User: The target is a DUF433 domain-containing protein from a Chloroflexota bacterium.

Target sequence: MAISRAEEQRRMKRHPGIVFRDGATGRRPALADGPQVWVLAELFRSEPLGSEHAIERAAQNVATFMELTHDQLRAAIRYYLEYPDEVDDWIRRNDEEADRAKAEWLRKQQLLHS

Starting nanobody: QVQLVESGGGLVQAGGSLRLSCAASGSILSSNPSGWYRQAPGKQRELVAAINPNGKLLYADSVKGRFTLSRDNAKNTVYLQMNSLKPEDTAVYYCNVIIERFYWGQGTQVTVSS

A model of the two together, with the target as the first chain:
């Protein structure tokens, strides 16, 4: 579900360091000087998150890997925690688009070699 | 277009080793974060290991000390050396690269028998 520009502005005020950028499949929240929120959330979801200590360690590892400050990563996490269904939906849509593109590529290879 | 080709999977006994390879076109693996995820039946796809352009590494806790990720920029290939394999490592292993979204390979099956 797309959100309005007015809602984007309200969210950016609530979440300093988050902006909305145009992407191939619509506007997406992103760090102002960094990657889209759902990219970071996907890296985060892959960590076992059973305690507050595990969450902090995962955040630190992701920040180091993506060469982000702790404040940048915390802004993305805070956004994700407020809008988890929306961000999870972006992750799901990215996976579906990748699956469709691969299926189309495979079909083209079969036609070219048949 | 992003094309990733995995190889090196197979059947191996517990305690054994395998080396997975992922080849890509151009310099996309040296210029972008890349690595390996895995998905076992009925489970979410999870991070195994990743490397960024500056050589910083990220490993899942469950594989630290057993798996080693490396990159050969001349061959535009990343490798996952998997040692001391356990039945719990059984999964389809996917190479990926992150260029504003996740791009995935077709996957390569790794089966570890007890």
């Amino acid at each position: 579900m797309a959100i309005s520009r007015a809602e984007e502005q309200r969210r950016m005020k609530r979440h300093p360091g988050i902006v909305f950028r145009d992407g191939a499949t619509g506007r997406r929240p992103a760090l102002a000087d960094g990657p889209q929120v759902w990219v970071l959330a996907e890296l985060f979801r892959s960590e076992p998150l059973g305690s507050e200590h595990a969450i902090e360690r995962a955040a630190q590892n992701v920040a180091t890997f993506m060469e982000l400050t702790h404040d940048q990563l915390r802004a993305a996490i805070r956004y994700y925690l407020e809008y988890p269904d929306e961000v999870d939906d972006w992750i799901r849509r990215n996976d579906e688009e990748a699956d469709r593109a691969k299926a189309e590529w495979l079909r083209k290879q079969q036609l070219l070699h048949s | 277009q992003v094309q990733l080709v995995e190889s090196g999977g197979g059947l191996v006994q517990a305690g054994g080793s395998l080396r997975l390879s992922c080849a890509a076109s151009g310099s996309i693996l040296s210029s972008n974060p890349s690595g390996w995820y895995r998905q076992a039946p009925g489970k979410q796809r999870e991070l195994v290991a990743a490397i960024n352009p500056n050589g910083k590494l990220l490993y899942a806790d469950s594989v630290k000390g057993r798996f080693t990720l490396s990159r050969d920029n001349a061959k535009n290939t990343v490798y996952l050396q998997m040692n001391s394999l356990k039945p719990e490592d059984t999964a389809v292993y996917y190479c990926n690269v992150i260029i504003e979204r996740f791009y995935w390979g077709q996957g390569t099956q790794v089966t570890v028998s007890s």

All structures and binding outcomes here are computed predictions rather than measurements.

The first candidate carries I51V and E100D, numbering each chain sequentially. The binder's Ile51 grazes target Phe65, while Glu100 skims target Gln36, Trp38 and Val39. What happens?

Expert: Computed binding is about unchanged, so the starting design remains the incumbent. No reliable pose emerges, but conservative changes at such marginal contacts may matter little.

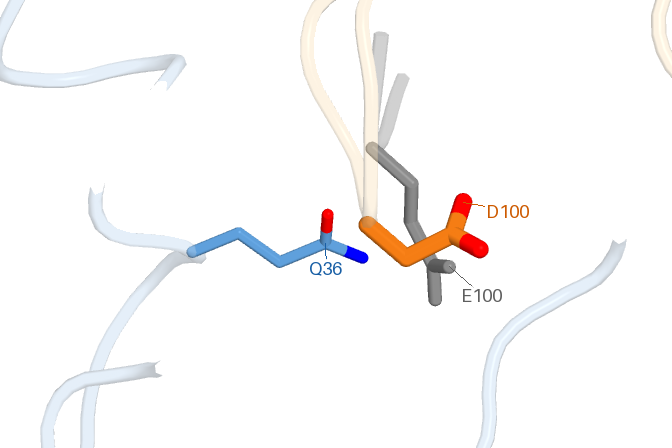
E100D beside target Gln36, with the old side chain gray, the new one orange and the target blue. Throughout, dashed lines are the polar contacts of just the one model drawn; the text counts only contacts that most of the models share.

User: What about N54D, K56T and I98V? In CDR2, Asn54 hydrogen-bonds to target Glu67 and Lys56 rests on target Thr64. Ile98 in CDR3 brushes target Val39.

Expert: This candidate ranks worse. Its placement is uncertain, though Asp54 could be repelled by the similarly charged target Glu67.

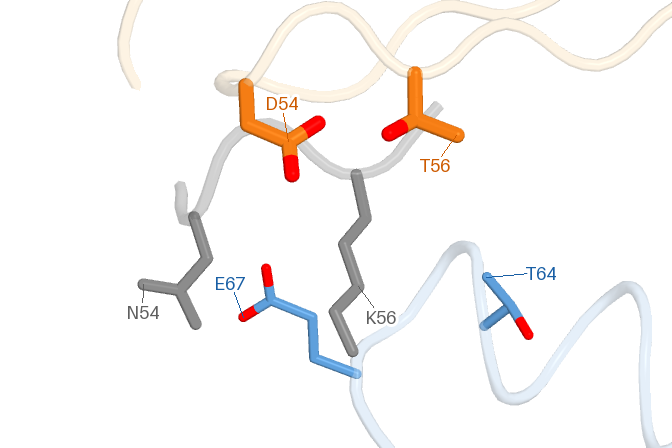
K56T and N54D with target Thr64 and Glu67.

User: And L29F with E100D? Leu29 in CDR1 has no lasting target contact, and Glu100 has only its glancing ones.

Expert: Predicted affinity falls. With no dependable pose, the contacts cannot say why.

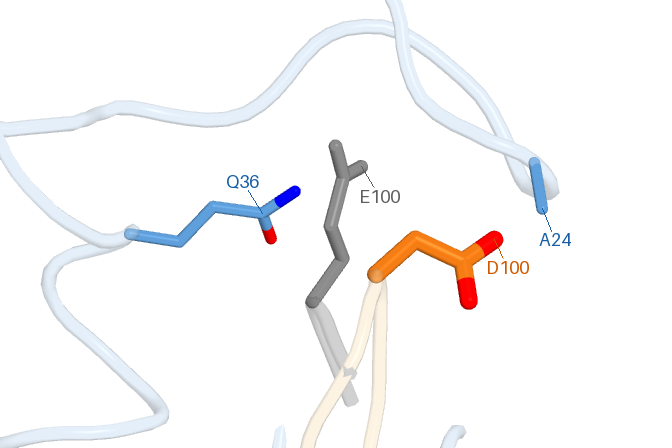
E100D with target Ala24 and Gln36.

User: Next come P33I and L57F. Pro33 in CDR1 lies against target Phe65, which Leu57 in CDR2 only grazes.

Expert: Computed binding goes up sharply, and both mutations enter the incumbent. Ile33 touches target Met66 as well as Phe65, while Phe57 stays peripheral. Binder Tyr37 gains a hydrogen bond to target Glu42, although binder Arg101 loses one to target Asn94. Isoleucine probably covers the hydrophobic patch more fully, but this pairing cannot assign the credit.

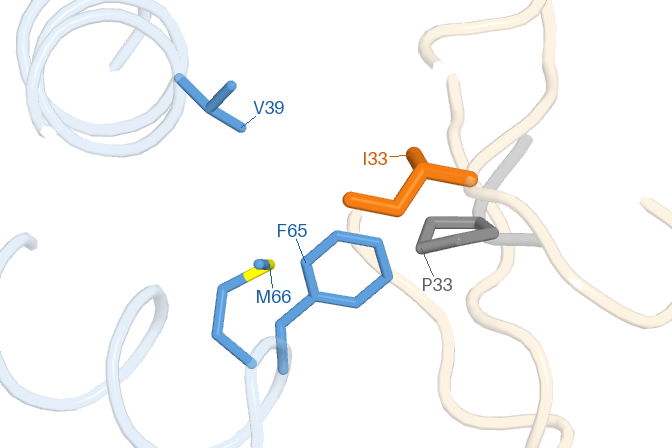
P33I with target Val39, Phe65 and Met66.

User: How do P53Q, N54S and F102P fare? Pro53 makes no steady contact, and Asn54 bonds to target Glu67. Phe102 in CDR3 sits against target Trp38, Glu42, Ile91, Asn94 and Asp95.

Expert: The candidate is predicted to bind more weakly. Ser54 keeps the hydrogen bond and Gln53 stays free, but Pro102 reaches only target Trp38 and Asn94, and binder Tyr37 loses its bond. Reduced packing in either loop could be responsible.

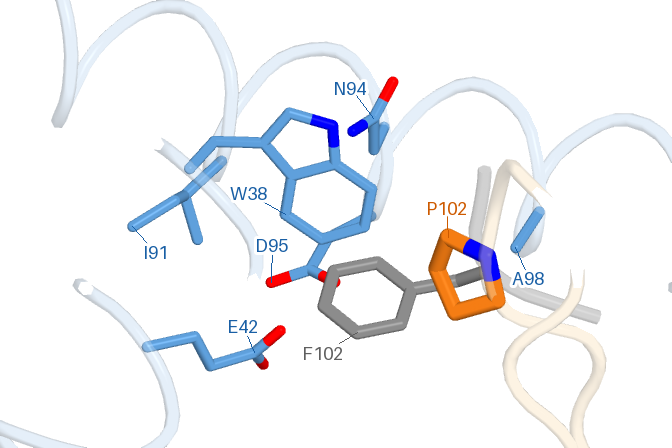
F102P with target Trp38, Glu42 and Asn94.

User: Consider N52S, L58M and F102W. Asn52 in CDR2 touches target Phe65 and hydrogen-bonds to its backbone. Leu58 contacts target Asn61 and Phe65, and Phe102 lies by target Trp38.

Expert: Computed binding goes down. Ser52 still touches Phe65 but lacks the backbone bond, perhaps because it is too short. Met58 meets target Leu43, Glu47 and Phe65, and Trp102 meets target Trp38, Glu42 and Asp95. The missing bond is one plausible cause.

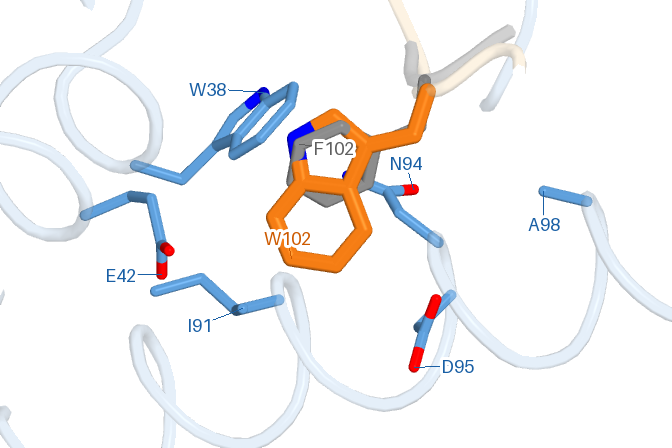
F102W with target Trp38, Glu42 and Asp95.

User: What of N54K and L58E, which replace a partner of target Glu67 and a leucine lying on target Phe65?

Expert: Predicted affinity falls steeply, and the pose is unresolved. Lysine might seem to suit Glu67, so I suspect the cost of burying Glu58's charge against an aromatic ring, although either mutation could contribute.

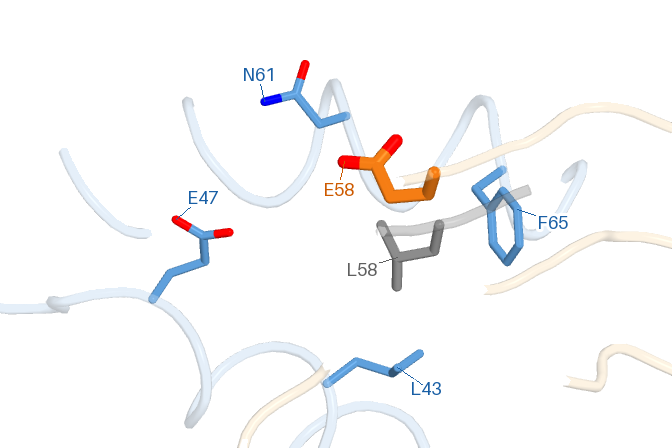
L58E with target Leu43, Glu47, Asn61 and Phe65.

User: Take I33E and F102G. Ile33 covers target Phe65 and Met66, and Phe102 spans the surface around target Trp38.

Expert: The ranking hardly moves, and the incumbent stays. Glu33 touches the same pair, possibly through its methylene groups, while Gly102 has no steady contact. Binder Asn52 gains a hydrogen bond to target Glu67, and binder Leu58 reaches target Leu43. Either these gains compensate, or the ring at 102 matters less than its contacts suggest.

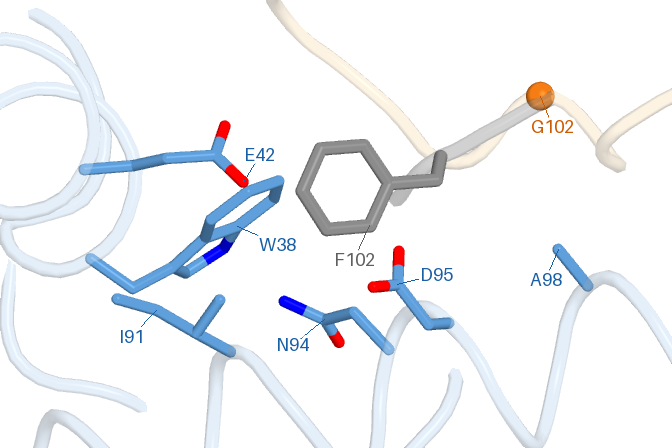
F102G with target Trp38, Ile91 and Asn94.

User: How about L58N and R101K? Leu58 leans on target Asn61 and Phe65, and Arg101 in CDR3 on target Asn94.

Expert: This one ranks far worse and has no trustworthy pose. A polar residue at 58 again seems a poor cover for Phe65, though losing arginine may also hurt.

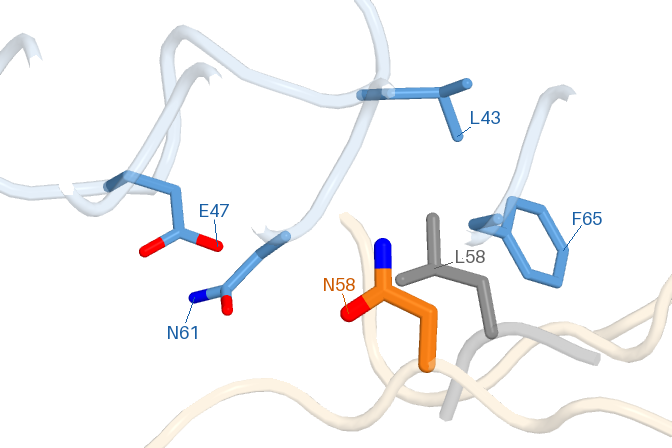
L58N with target Leu43, Asn61 and Phe65.

User: And N52I with F102S? Asn52 bonds to the backbone of target Phe65, and Phe102 contacts target Trp38 and its surroundings.

Expert: Computed binding goes down a long way, leaving the new contacts uncertain. Isoleucine's side chain cannot hydrogen-bond, and since glycine is tolerated at 102 in another candidate, position 52 is the likelier cause.

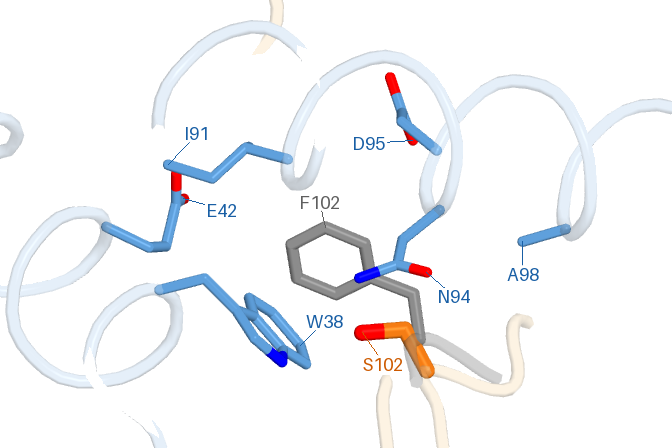
F102S laid onto the earlier design's pose, with target Trp38, Glu42 and Asn94.

User: What do A50S and F102M do? Ala50 in CDR2 sits against target Phe65, and Phe102's partners include target Trp38 and Glu42.

Expert: The candidate is predicted to bind worse. Those contacts survive, and Met102's backbone bonds to target Asn94, but binder Tyr37 loses its bond to target Glu42. That loss, or a polar hydroxyl beside the Phe65 ring, may explain it.

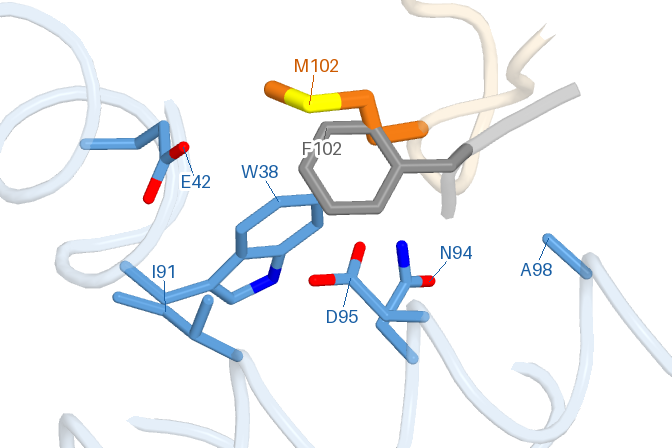
F102M with target Trp38, Glu42 and Asn94.

User: Next are I33W, R101K and F102I. On the target, Ile33 touches Phe65 and Met66, Arg101 touches Asn94, and Phe102 touches the Trp38 patch.

Expert: Predicted affinity falls greatly, with no convincing pose. Tryptophan may be too bulky at 33, but R101K also recurs from another large loss.

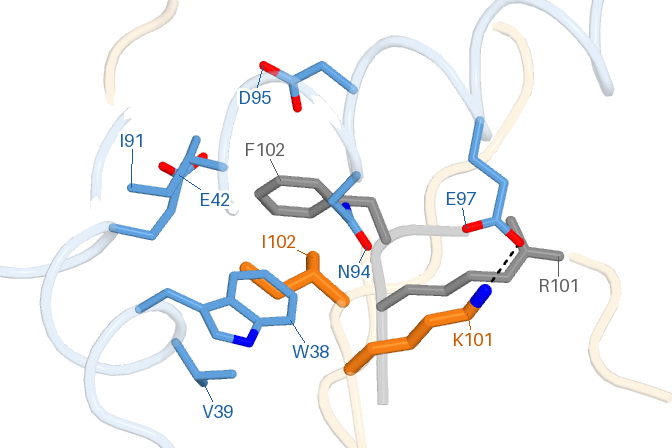
F102I and R101K with target Trp38, Asn94 and Glu97.

User: What about A50G, I51L and I98V? Ala50 contacts target Phe65, Ile51 grazes it, and Ile98 now rests on target Trp38.

Expert: It ranks worse. Gly50 and Leu51 only skim Phe65, Val98 merely brushes target Val39, and binder Tyr37 loses its hydrogen bond. Trimming the side chains at 50 and 98 probably loosens the fit.

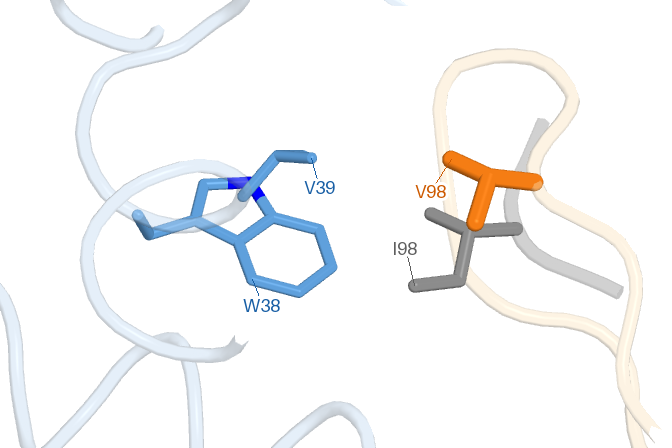
I98V with target Trp38 and Val39.

User: And F57G with L58D? Phe57 lightly touches target Phe65, while Leu58 lies against both it and target Asn61.

Expert: This candidate is predicted to bind much more weakly and cannot be placed reliably. Aspartate fits the pattern of polar residues faring badly at 58, and glycine might also make CDR2 too flexible.

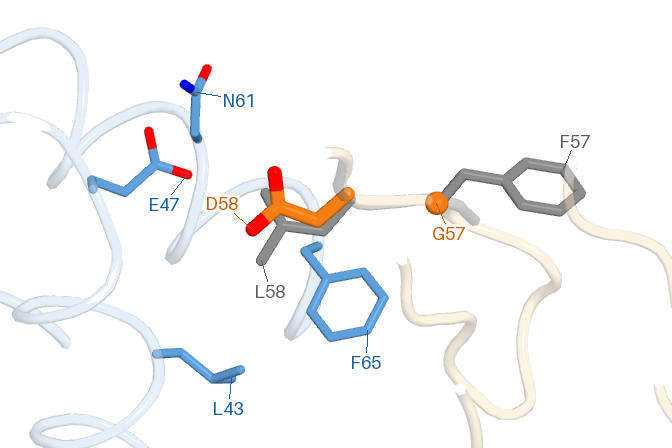
L58D and F57G laid onto the earlier design's pose, with target Leu43, Asn61 and Phe65.

User: Suppose E100D comes with F102P. Glu100 skims target Ala24, Arg28, Gln36, Trp38 and Asn94, and Phe102 has its broad contact around target Trp38.

Expert: Predicted affinity rises, making this the incumbent. The pose shifts: Asp100 settles on target Ala24, Pro102 contacts target Trp38 and Asn94, and Ile33 reaches target Leu43. Binder Tyr37 now bonds to the backbone of target Glu42 and touches target Arg45. Both mutations appear in earlier candidates that bring no gain, so context seems to matter. Perhaps a shorter side chain and a stiffer backbone reseat CDR3 together.

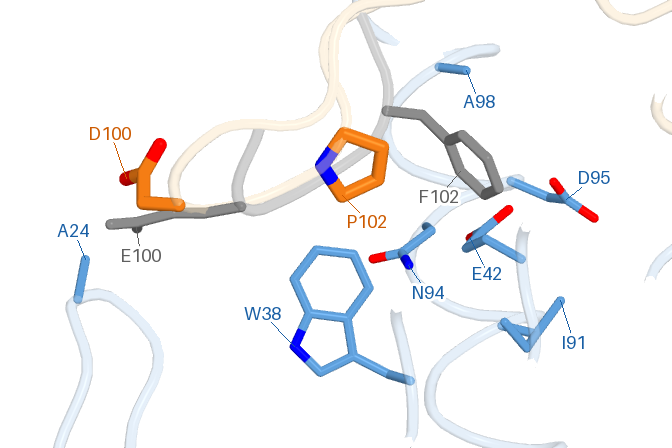
F102P and E100D with target Ala24, Trp38 and Asn94.

User: How do N52W and R101L fare? Asn52 holds the backbone of target Phe65, and Arg101 now forms a salt bridge with target Glu97.

Expert: The pair ranks far worse, and no clear pose results. Leucine cannot form the salt bridge, and tryptophan probably cannot fit where asparagine bonds. Either could be costly.

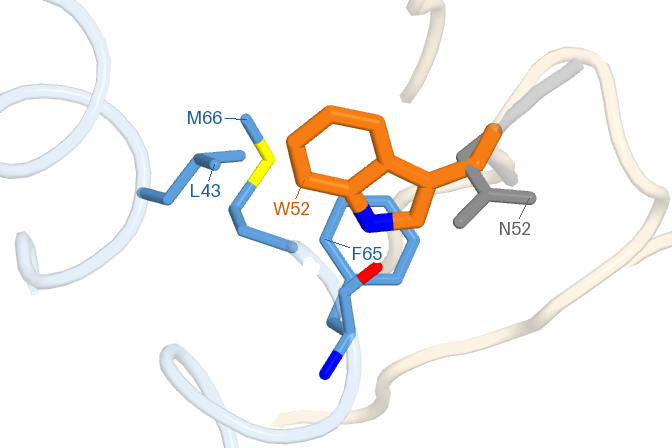
N52W laid onto the earlier design's pose, with target Leu43, Phe65 and Met66.

User: What if I33P and D100E restore two starting residues? Ile33 touches target Leu43, Phe65 and Met66, and Asp100 touches target Ala24.

Expert: Computed binding goes down. In a shifted pose, Pro33 keeps Phe65 and Met66 but not Leu43, and Glu100 has no steady partner. Binder Tyr37 loses its bond to target Glu42 and its contact with target Arg45. This suggests that Ile33, Asp100 or both help seat the binder.

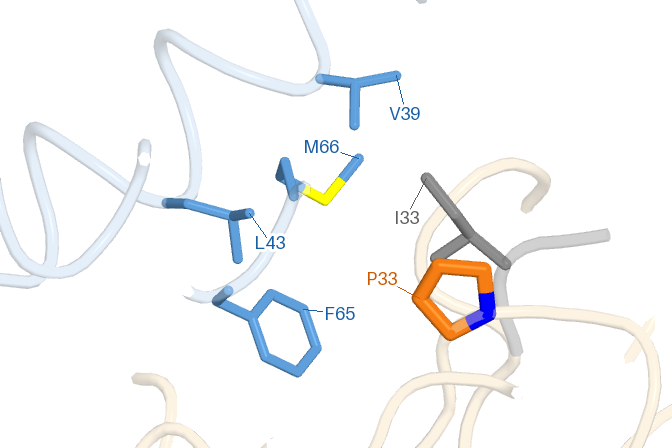
I33P with target Val39, Leu43, Phe65 and Met66.

User: And S31K and N32H in CDR1, with P53E in CDR2? None of the old residues contacts the target steadily.

Expert: This candidate is predicted to bind more tightly and becomes the incumbent. The new residues make no steady contact either. Elsewhere, binder Tyr94 gains a hydrogen bond to target Lys102, and binder Asp100 reaches target Thr25. The effect may be indirect, as contacts at the mutated sites do not explain it.

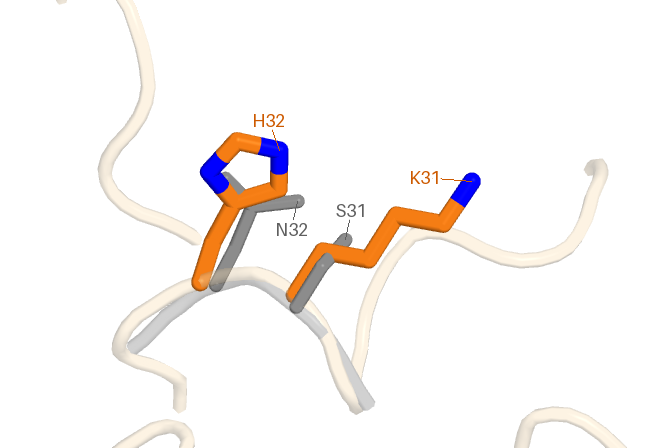
S31K and N32H, with no target residue near enough to draw.

User: Which design is best overall?

Expert: The incumbent, which ranks far better than the start and has a confidently predicted interface. It carries S31K, N32H, P33I, P53E, L57F, E100D and F102P.

Its sequence: QVQLVESGGGLVQAGGSLRLSCAASGSILSKHISGWYRQAPGKQRELVAAINENGKFLYADSVKGRFTLSRDNAKNTVYLQMNSLKPEDTAVYYCNVIIDRPYWGQGTQVTVSS

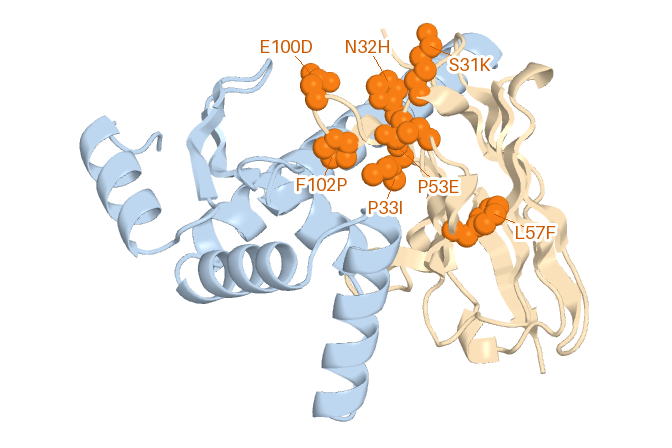
The final complex, with the target pale blue, the binder pale orange and side chains that differ from the start as orange spheres.

User: What does this target want from a binder?

Expert: The predictions favor nonpolar cover for target Leu43, Phe65 and Met66, supplied by the binder's Ile33, small Ala50 and Leu58, with Asn52 bonding to the Phe65 backbone. Nearby, binder Lys56 pairs with target Glu67.

In CDR3, they favor Ile98 against target Trp38 and Val39, Arg101 against target Asn94 and Glu97, and the combination of Asp100 and Pro102. A large side chain at 102 appears unnecessary. The framework also takes part: its Tyr37 bonds to target Glu42, and its Arg45 and Asp61 form salt bridges with target Asp99 and Arg57, respectively.

Because the mutations come in groups, single-position lessons remain inferences. The predictions argue most strongly against polar or charged residues at binder position 58 and against replacing Asn52 or Arg101. More tentatively, they disfavor tryptophan at 33, replacing Ala50 or Asn54, and shortening Ile98.